# Side-chain swaps in a minibinder against a MobA-like NTP transferase

The target was the MobA-like NTP transferase domain-containing protein from Methanomassiliicoccus.

Target sequence: MKIDALITAGGKGSRIKEIGTEKPMIDLLGRPIIDYVIDALKESSHIKDVYISVSPNTPLTKQHLRNKDVIIIDTSGEEYCVDLNYSMSQMKTEEVFICPADMPLLSSSGIDFVIEGYYNSGVHSYSVAAPYSLLVSLGISPTYSLPVNGVKSVFCGVSVLDRLDMLSMKSLSEGYVLTENIELIININTITELKIAEEVLTSSKRSSSGD

Starting binder sequence: MKTREEIVKEAMERAKKEDVDIDEPMVSRVQVKDGEELYQVDLPFSVIFLGDDKVTTAQAIGLNNAPQ

Predicted structure:
């Protein structure tokens, strides 16, 4: 079973503006962070086509993507839900995988884990959440929290949902996976998260090359 | 017709009851679905709705109930 994926890359990136480029284009070990996300999706056994939403906020990202094997969707960049609905109308599969462009630690195994969890859950909207206390212990300062299964948590932006049911105005049953897996919960919003990602990737490279 | 201040005050009271910790600028509007007022809260990568006794996501209500 293969489903389309959407990378959301049209946001303003207000919290990390000091880096001087669009958030999806932030350099991590010599590569834009969005390229890590694209590679992970392309390596997944469950992803069909990769769609990327861009906006007037991200013209350099759009230019970068013209050389990639991806499908570009132009959105307003003004309202997340409006832009998500429009993007969903441009995709093709009944179920879709959604993730933000700022998750360079996302892996094909993490993507497959979420998609398999969706199908095993029987729900029509399945979202990844992280424990608030874990994010704080990593030096991250979330801007909100809500309970997920009684645990103070934060949504990370990774979801699988039934696109056709959503577009037909049906209410979607909800499920969640609360995870401590660093690959699924780190969004790059500050230098702190960027350093975390750099350390994880550098440690991974040393382990792989030392085998 | 409720003022912006009244909408935010009511939404923050409901958020507190449900252990939702959000800041005031994230509350944007009230929607009515089946006669129930739902306070829309815009989060990074999501929208949630605060009802009398529950929190739901935009996906659970359908994104077409959010402003287009």
């Amino acid at each position: 079973m293969k489903i389309d994926a959407l990378i959301t890359a049209g946001g303003k990136g207000s919290r990390i503006k000091e880096i001087g480029t669009e958030k999806p284009m932030i350099d991590l070990l010599g590569r834009p962070i969005i390229d890590y996300v694209i590679d992970a999706l392309k390596e997944s056994s469950h992803i069909k086509d990769v769609y990327i939403s861009v906006s007037p906020n991200t013209p350099l990202t759009k230019q970068h993507l013209r050389n990639k094997d991806v499908i570009i969707i132009d959105t307003s960049g003004e309202e997340y839900c409006v832009d998500l609905n429009y993007s969903m109308s441009q995709m093709k599969t009944e179920e879709v995988f959604i993730c933000p462009a700022d998750m360079p630690l996302l892996s094909s195994s993490g993507i497959d884990f979420v998609i398999e969890g969706y199908y095993n859950s029987g729900v029509h909207s399945y979202s990844v959440a992280a424990p608030y206390s874990l994010l704080v212990s990593l030096g991250i300062s979330p801007t909100y929290s809500l309970p997920v299964n009684g645990v103070k948590s934060v949504f990370c932006g990774v979801s699988v949902l039934d696109r056709l049911d959503m577009l037909s105005m049906k209410s979607l049953s909800e499920g969640y996976v609360l995870t401590e897996n660093i690959e699924l919960i780190i969004n790059i919003n500050t230098i702190t998260e960027l350093k975390i990602a750099e350390e994880v990737l550098t440690s991974s490279k040393r382990s792989s090359s030392g085998d | 017709m409720k003022t912006r201040e009244e909408i935010v005050k009511e939404a923050m009271e409901r958020a507190k009851k449900e252990d939702v910790d959000i800041d005031e600028p994230m509350v944007s509007r009230v929607q009515v679905k089946d006669g129930e007022e739902l306070y829309q809260v815009d989060l990074p990568f999501s929208v949630i709705f605060l009802g009398d006794d529950k929190v739901t996501t935009a996906q659970a209500i359908g994104l077409n109930n959010a402003p287009q």

Nothing was measured at the bench; all structures and effects on binding were computed.

## The binder's central strands and flanking loops

Trial 1 swapped P to M at position 44 and A to V at position 60 of the binder, a change predicted to hurt binding severely. In the starting design, which served as the template, P44 lay against target Y144, while A60 shared a backbone hydrogen bond with target L172 and touched target E174. The variant could not be placed reliably on the target. Lost proline rigidity or crowding by valine might have been responsible.

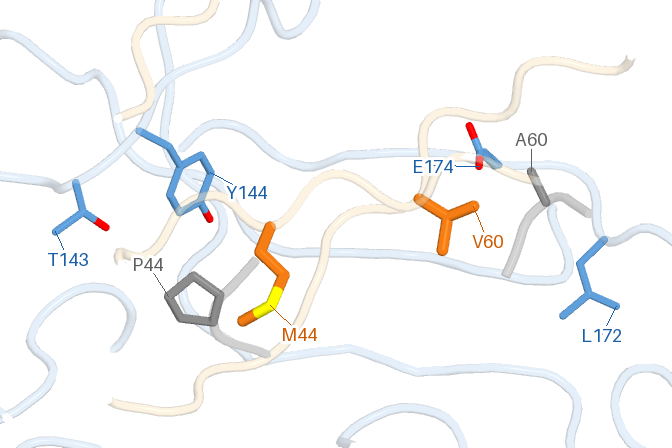
P to M at position 44 and A to V at position 60, overlaid on the template's pose, with old side chains gray, new ones orange and target residues, including Y144, L172 and E174, blue. Dashes in these pictures mark polar contacts in a single prediction; the text goes by what most predictions agree on, which may be fewer bonds.

When introduced in trial 2, I to L at position 61 and N to R at position 64 greatly impaired predicted binding. I61 had only grazed target S171, and N64 target M166. No dependable pose emerged, and such light contacts did not explain the loss.

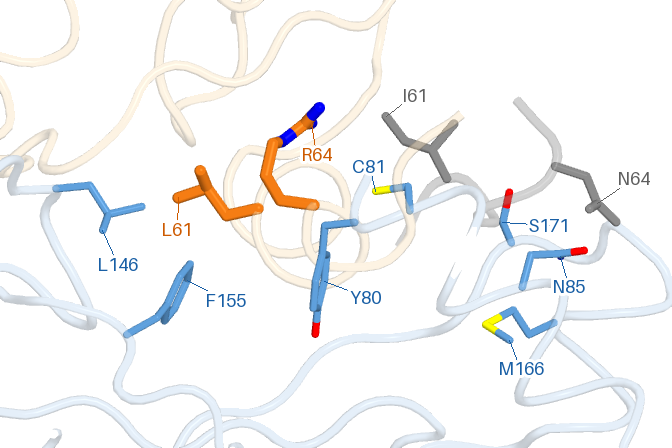
I to L at position 61 and N to R at position 64, overlaid on the template's pose near target N85, M166 and S171.

In trial 3, L to M at position 43 made for a far worse predicted binder. L43 had rested on target Y144 from the second strand, whereas the variant's placement was uncertain. Branched leucine may have fitted the ring better than flexible methionine.

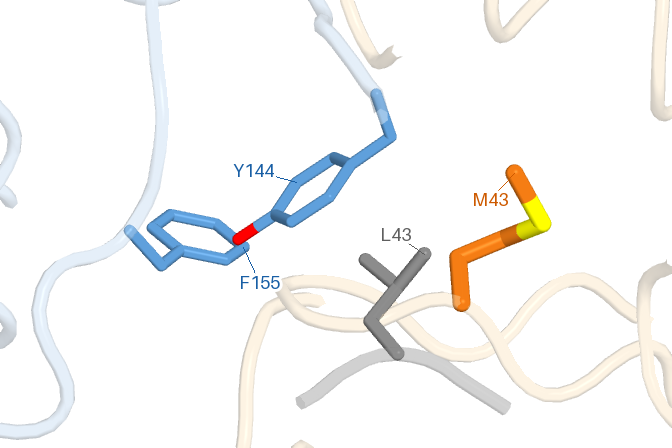
L to M at position 43, overlaid on the template's pose beside target Y144 and F155.

With I to E at position 48, in trial 4, the modelled interaction lost much of the template's strength. I48 had lightly touched target L146 and F155, and the variant had no trustworthy pose. A charge beside those hydrophobic side chains was probably costly.

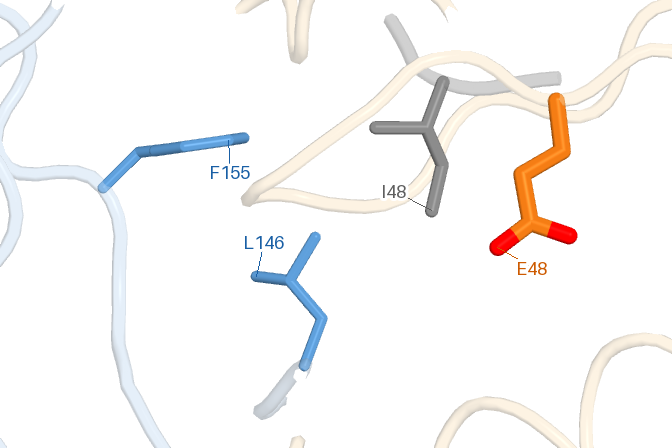
I to E at position 48, overlaid on the template's pose beside target L146 and F155.

Trial 5 combined E to R at position 18 with Q to F at position 59, and the change hurt computed binding badly. E18 had just brushed target P147, while Q59 had leaned on target L161 and hydrogen-bonded backbone to backbone with target L172. Its closer involvement made position 59 the likelier cause, but the swaps were not separated and the new complex was too uncertain to interpret.

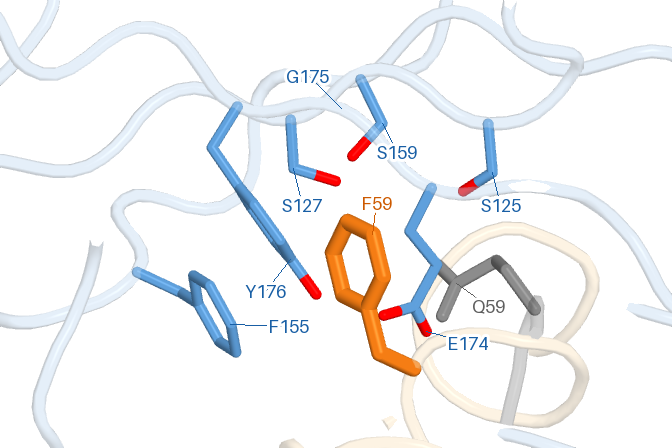
Q to F at position 59, overlaid on the template's pose among target S125, S127, F155, S159 and E174.

Introduced together in trial 6, E to D at position 18 and M to E at position 26 sharply impaired predicted binding. E18 had scarcely reached target P147, but M26 had covered target T143 and Y144. No reliable arrangement was found. Trading that nonpolar cover for a carboxylate was a plausible cause, though not an isolated one.

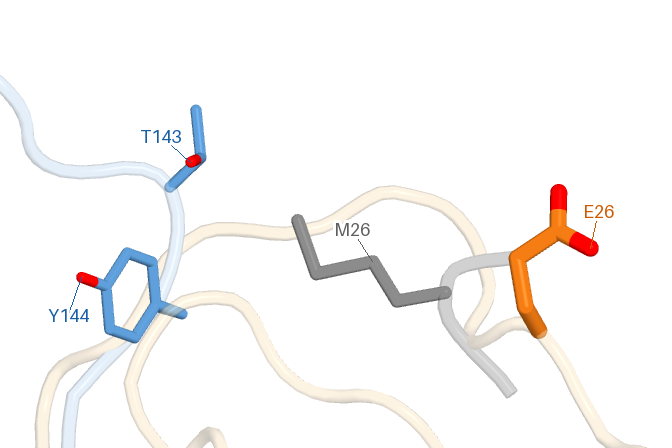
M to E at position 26, overlaid on the template's pose beside target T143 and Y144.

In trial 7, V to I at position 20 made for a much poorer binder in the prediction. V20 had sat against target L146, next to the backbone hydrogen bond between binder D21 and target S145. The variant could not be positioned with confidence, so perhaps even one extra carbon disturbed this loop.

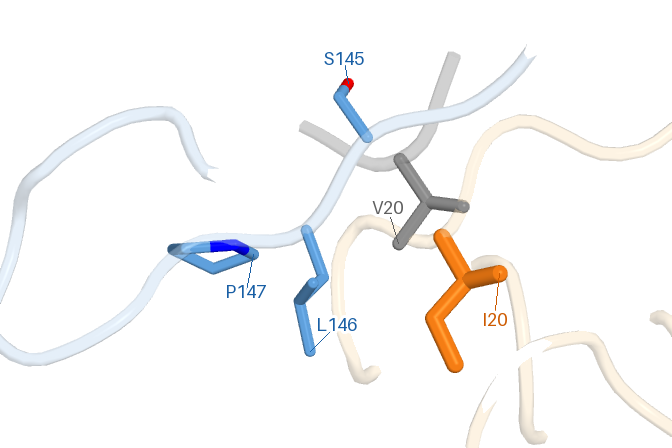
V to I at position 20, with target S145, L146 and P147.

With F to N at position 45, in trial 8, the modelled interaction gained greatly in strength over the template. F45 had pressed against target Y80, P100 and G157, its backbone hydrogen-bonded to that tyrosine. N45 instead met target N187 and the binder shifted, bringing P44 onto target R15, V47 onto target Y80 and F49 onto target C81. The small amide may have suited this partly polar site and let the third strand settle against the target helix. This variant became the template.

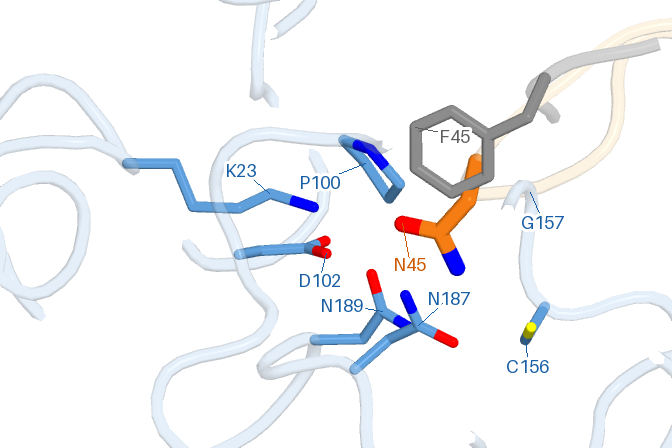
F to N at position 45, with target P100, D102, G157 and N187 among the residues shown.

## The rim of the interface

Trial 9 swapped V to W at position 20, a change predicted to hurt binding heavily. W20 kept valine's contact with target L146 and also reached target P147, but the pose moved, separating binder P44 from target R15 and binder T57 from target F155. As with isoleucine, the result suggested little room for anything larger than valine.

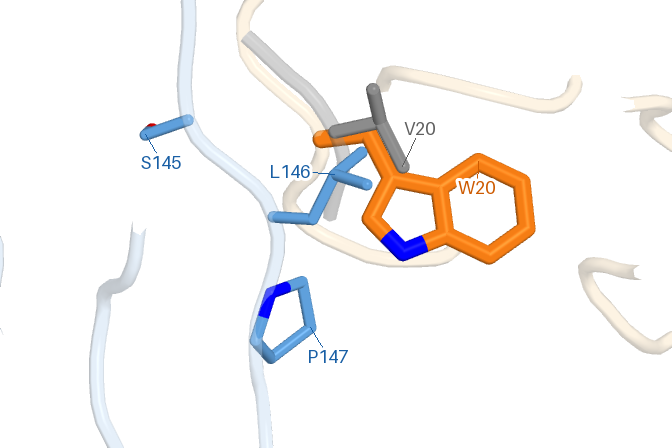
V to W at position 20, with target S145, L146 and P147.

When introduced in trial 10, E to L at position 18 and P to D at position 25 improved predicted binding. Position 18 still only skimmed target P147, and position 25 had no steady partner before or after. Elsewhere, binder V47 and N65 gained contact with target C81 and Q59 hydrogen-bonded to target S125, while P44 left target R15. The benefit appeared indirect and could not be assigned to either swap. Both were carried forward with N45 as the new template.

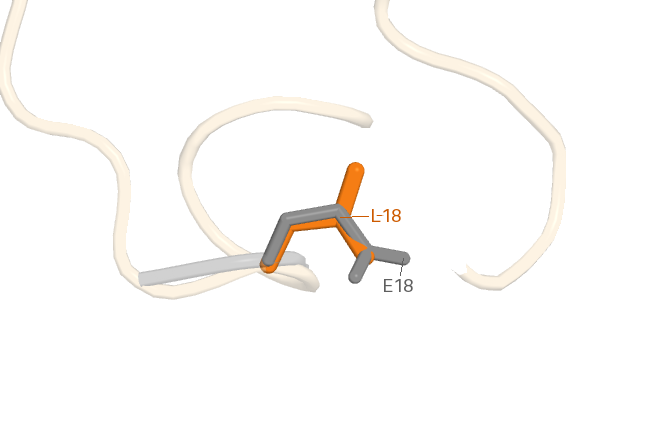
E to L at position 18, with no target residue near enough to draw.

In trial 11, V to T at position 55 with N to Q at position 64 made for an essentially unchanged binder by prediction. V55 had grazed target L146, E174 and Y176, and T55 still brushed target L146 and E174. Position 64 moved from target M169 to target N85, and binder V47 lost target C81. These conservative swaps seemed tolerated but were not kept.

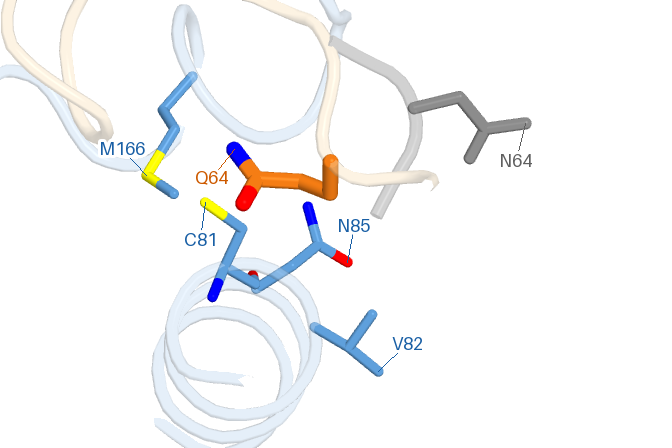
N to Q at position 64, with the template overlaid on the new pose near target C81, V82, N85 and M166.

## Around target Y144 and F155

With L to E at position 43, in trial 12, the computed interaction was far weaker than the template's. E43 still lay against target Y144, but the binder shifted. Its P44 traded target Y144 for R15, Q59 lost its hydrogen bond to target S125, and A60 no longer nestled against target L172. Since methionine had also fared badly, leucine's shape probably mattered as well as its nonpolar character.

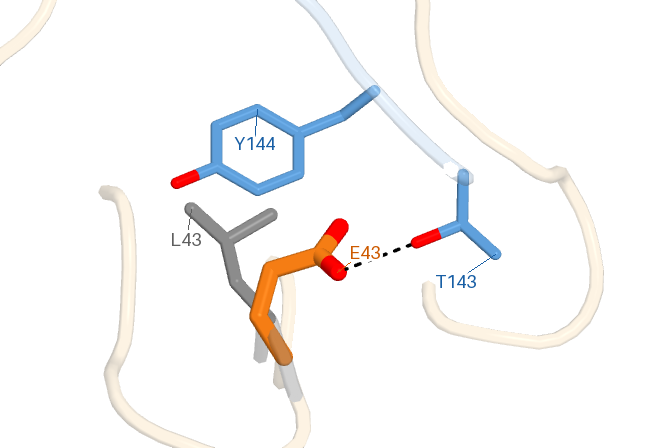
L to E at position 43, with target T143 and Y144.

Trial 13 swapped N to W at position 45, and the change hurt predicted binding. In this template N45 touched target P100, whereas W45 spread over target F155, C156 and G157. Binder K33 gained a hydrogen bond to the backbone of target M169, and N65 lost target C81. Both aromatics tried here had reached target G157 and trailed asparagine, suggesting that a large ring compromised the wider fit.

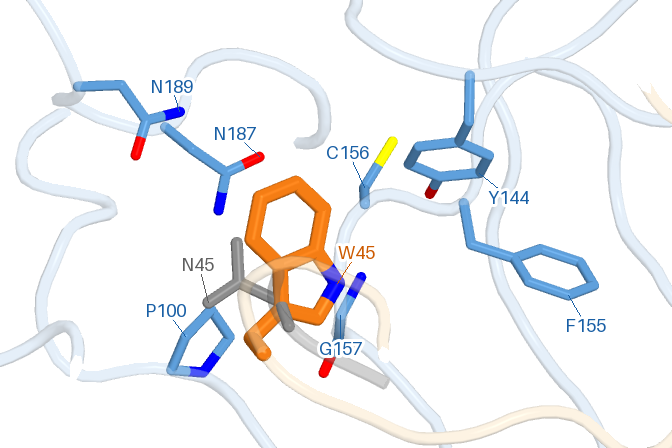
N to W at position 45, with target P100, F155, C156 and G157 among the residues shown.

## The target's S171 to E174 stretch and outlying contacts

Introduced in trial 14, A to N at position 60 and A to L at position 66 impaired modelled binding. N60 kept the backbone bond to target L172 and added a hydrogen bond to target E174, but gave up alanine's close fit against that leucine. L66 lost alanine's faint contact with target N85. Binder K33 and I61 also lost their hydrogen bonds to target S171, and T57 its packing against target E174. Asparagine may have displaced the loop, although an effect of L66 could not be excluded.

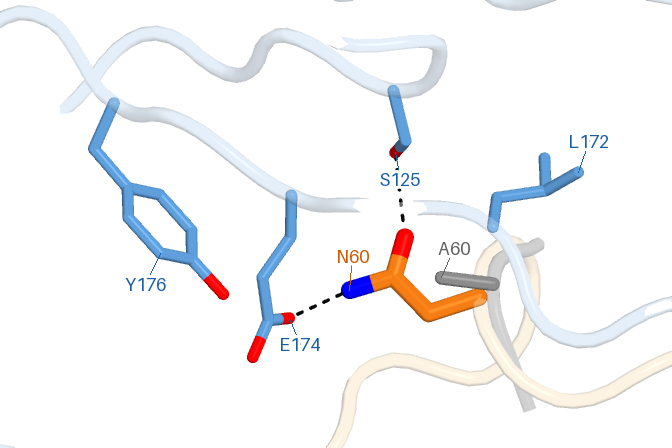
A to N at position 60, with target S125, L172, E174 and Y176.

In trial 15, R to H at position 29 with I to T at position 61 made for a binder predicted to be about as good as the template, which was retained. The salt bridge from R29 to target E79 dwindled to a slight touch, while T61 preserved the backbone hydrogen bond to target S171. Binder K33 lost its bond to that serine, and V47 lost target C81. The salt bridge seemed dispensable, unless threonine compensated for it.

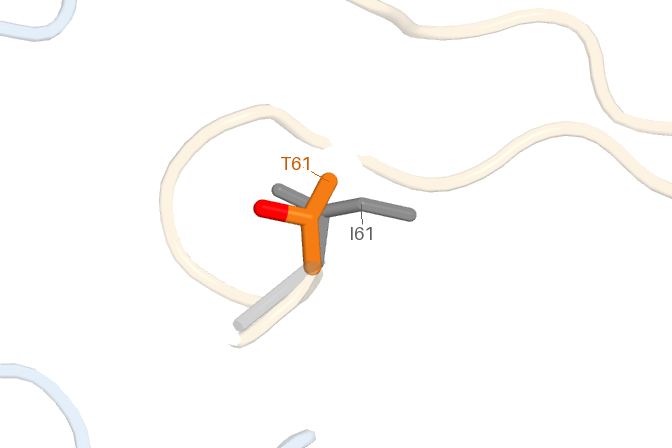
I to T at position 61, with no target residue near enough to draw.

With M to Q at position 26 and N to I at position 64, in trial 16, the predicted interaction lost strength against the template. Q26 hardly reached target T143 and Y144, which methionine had covered, and I64 lost asparagine's contact with target M169. Binder Q59 exchanged its hydrogen bonds to target S125 and S159 for a bond to target Y80, and N65 left target C81. A new hydrogen bond from N45 to target D102 and contact between L63 and target N85 did not compensate. Polarity at position 26 was again a possible cause, and again not isolated.

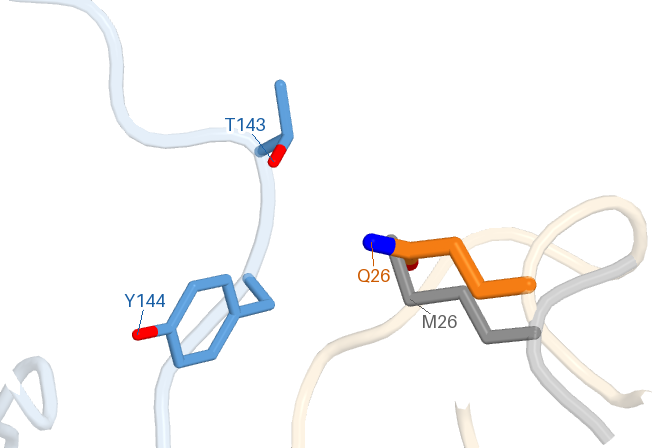
M to Q at position 26, with target T143 and Y144.

## The whole interface

The best design came from trial 10 and carried E to L at position 18, P to D at position 25 and F to N at position 45. It was predicted to bind far better than the start, with a confidently modelled interface.

Final binder sequence: MKTREEIVKEAMERAKKLDVDIDEDMVSRVQVKDGEELYQVDLPNSVIFLGDDKVTTAQAIGLNNAPQ

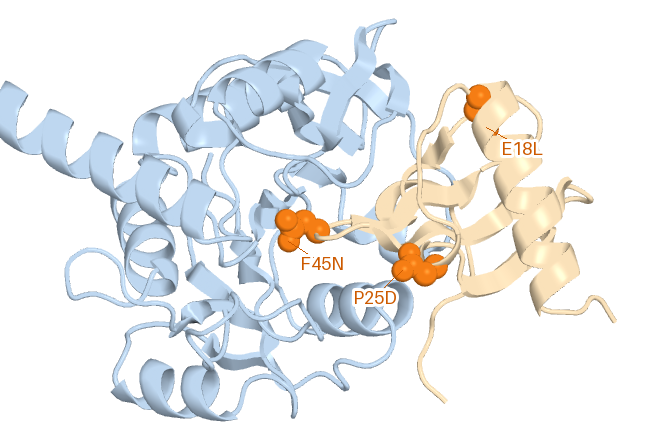
The final complex, with the target pale blue, the binder pale orange and the side chains that differ from the start as orange spheres.

The predictions favored compact nonpolar contacts along the target's T143 to P147 stretch: binder V20 on target L146, and binder M26, L43 and P44 around target Y144. Binder V47, I48 and F49 added hydrophobic cover over target Y80, C81 and F155. Backbone hydrogen bonds tied binder D21, T57, A60 and I61 to target S145, E174, L172 and S171, respectively, while the amide of binder Q59 suited target S125 and S159. The clearest preference was for small, polar asparagine over an aromatic at position 45, with L18 and D25 helping as a pair.

The predictions disfavored enlarging binder V20, replacing L43 with methionine or glutamate, and putting glutamate at position 48. Paired swaps argued less firmly against polar residues at position 26 and added bulk at positions 59 and 60. Overall, they favored modestly sized side chains that preserved the fit of the whole binder over those that added a local contact at the expense of others.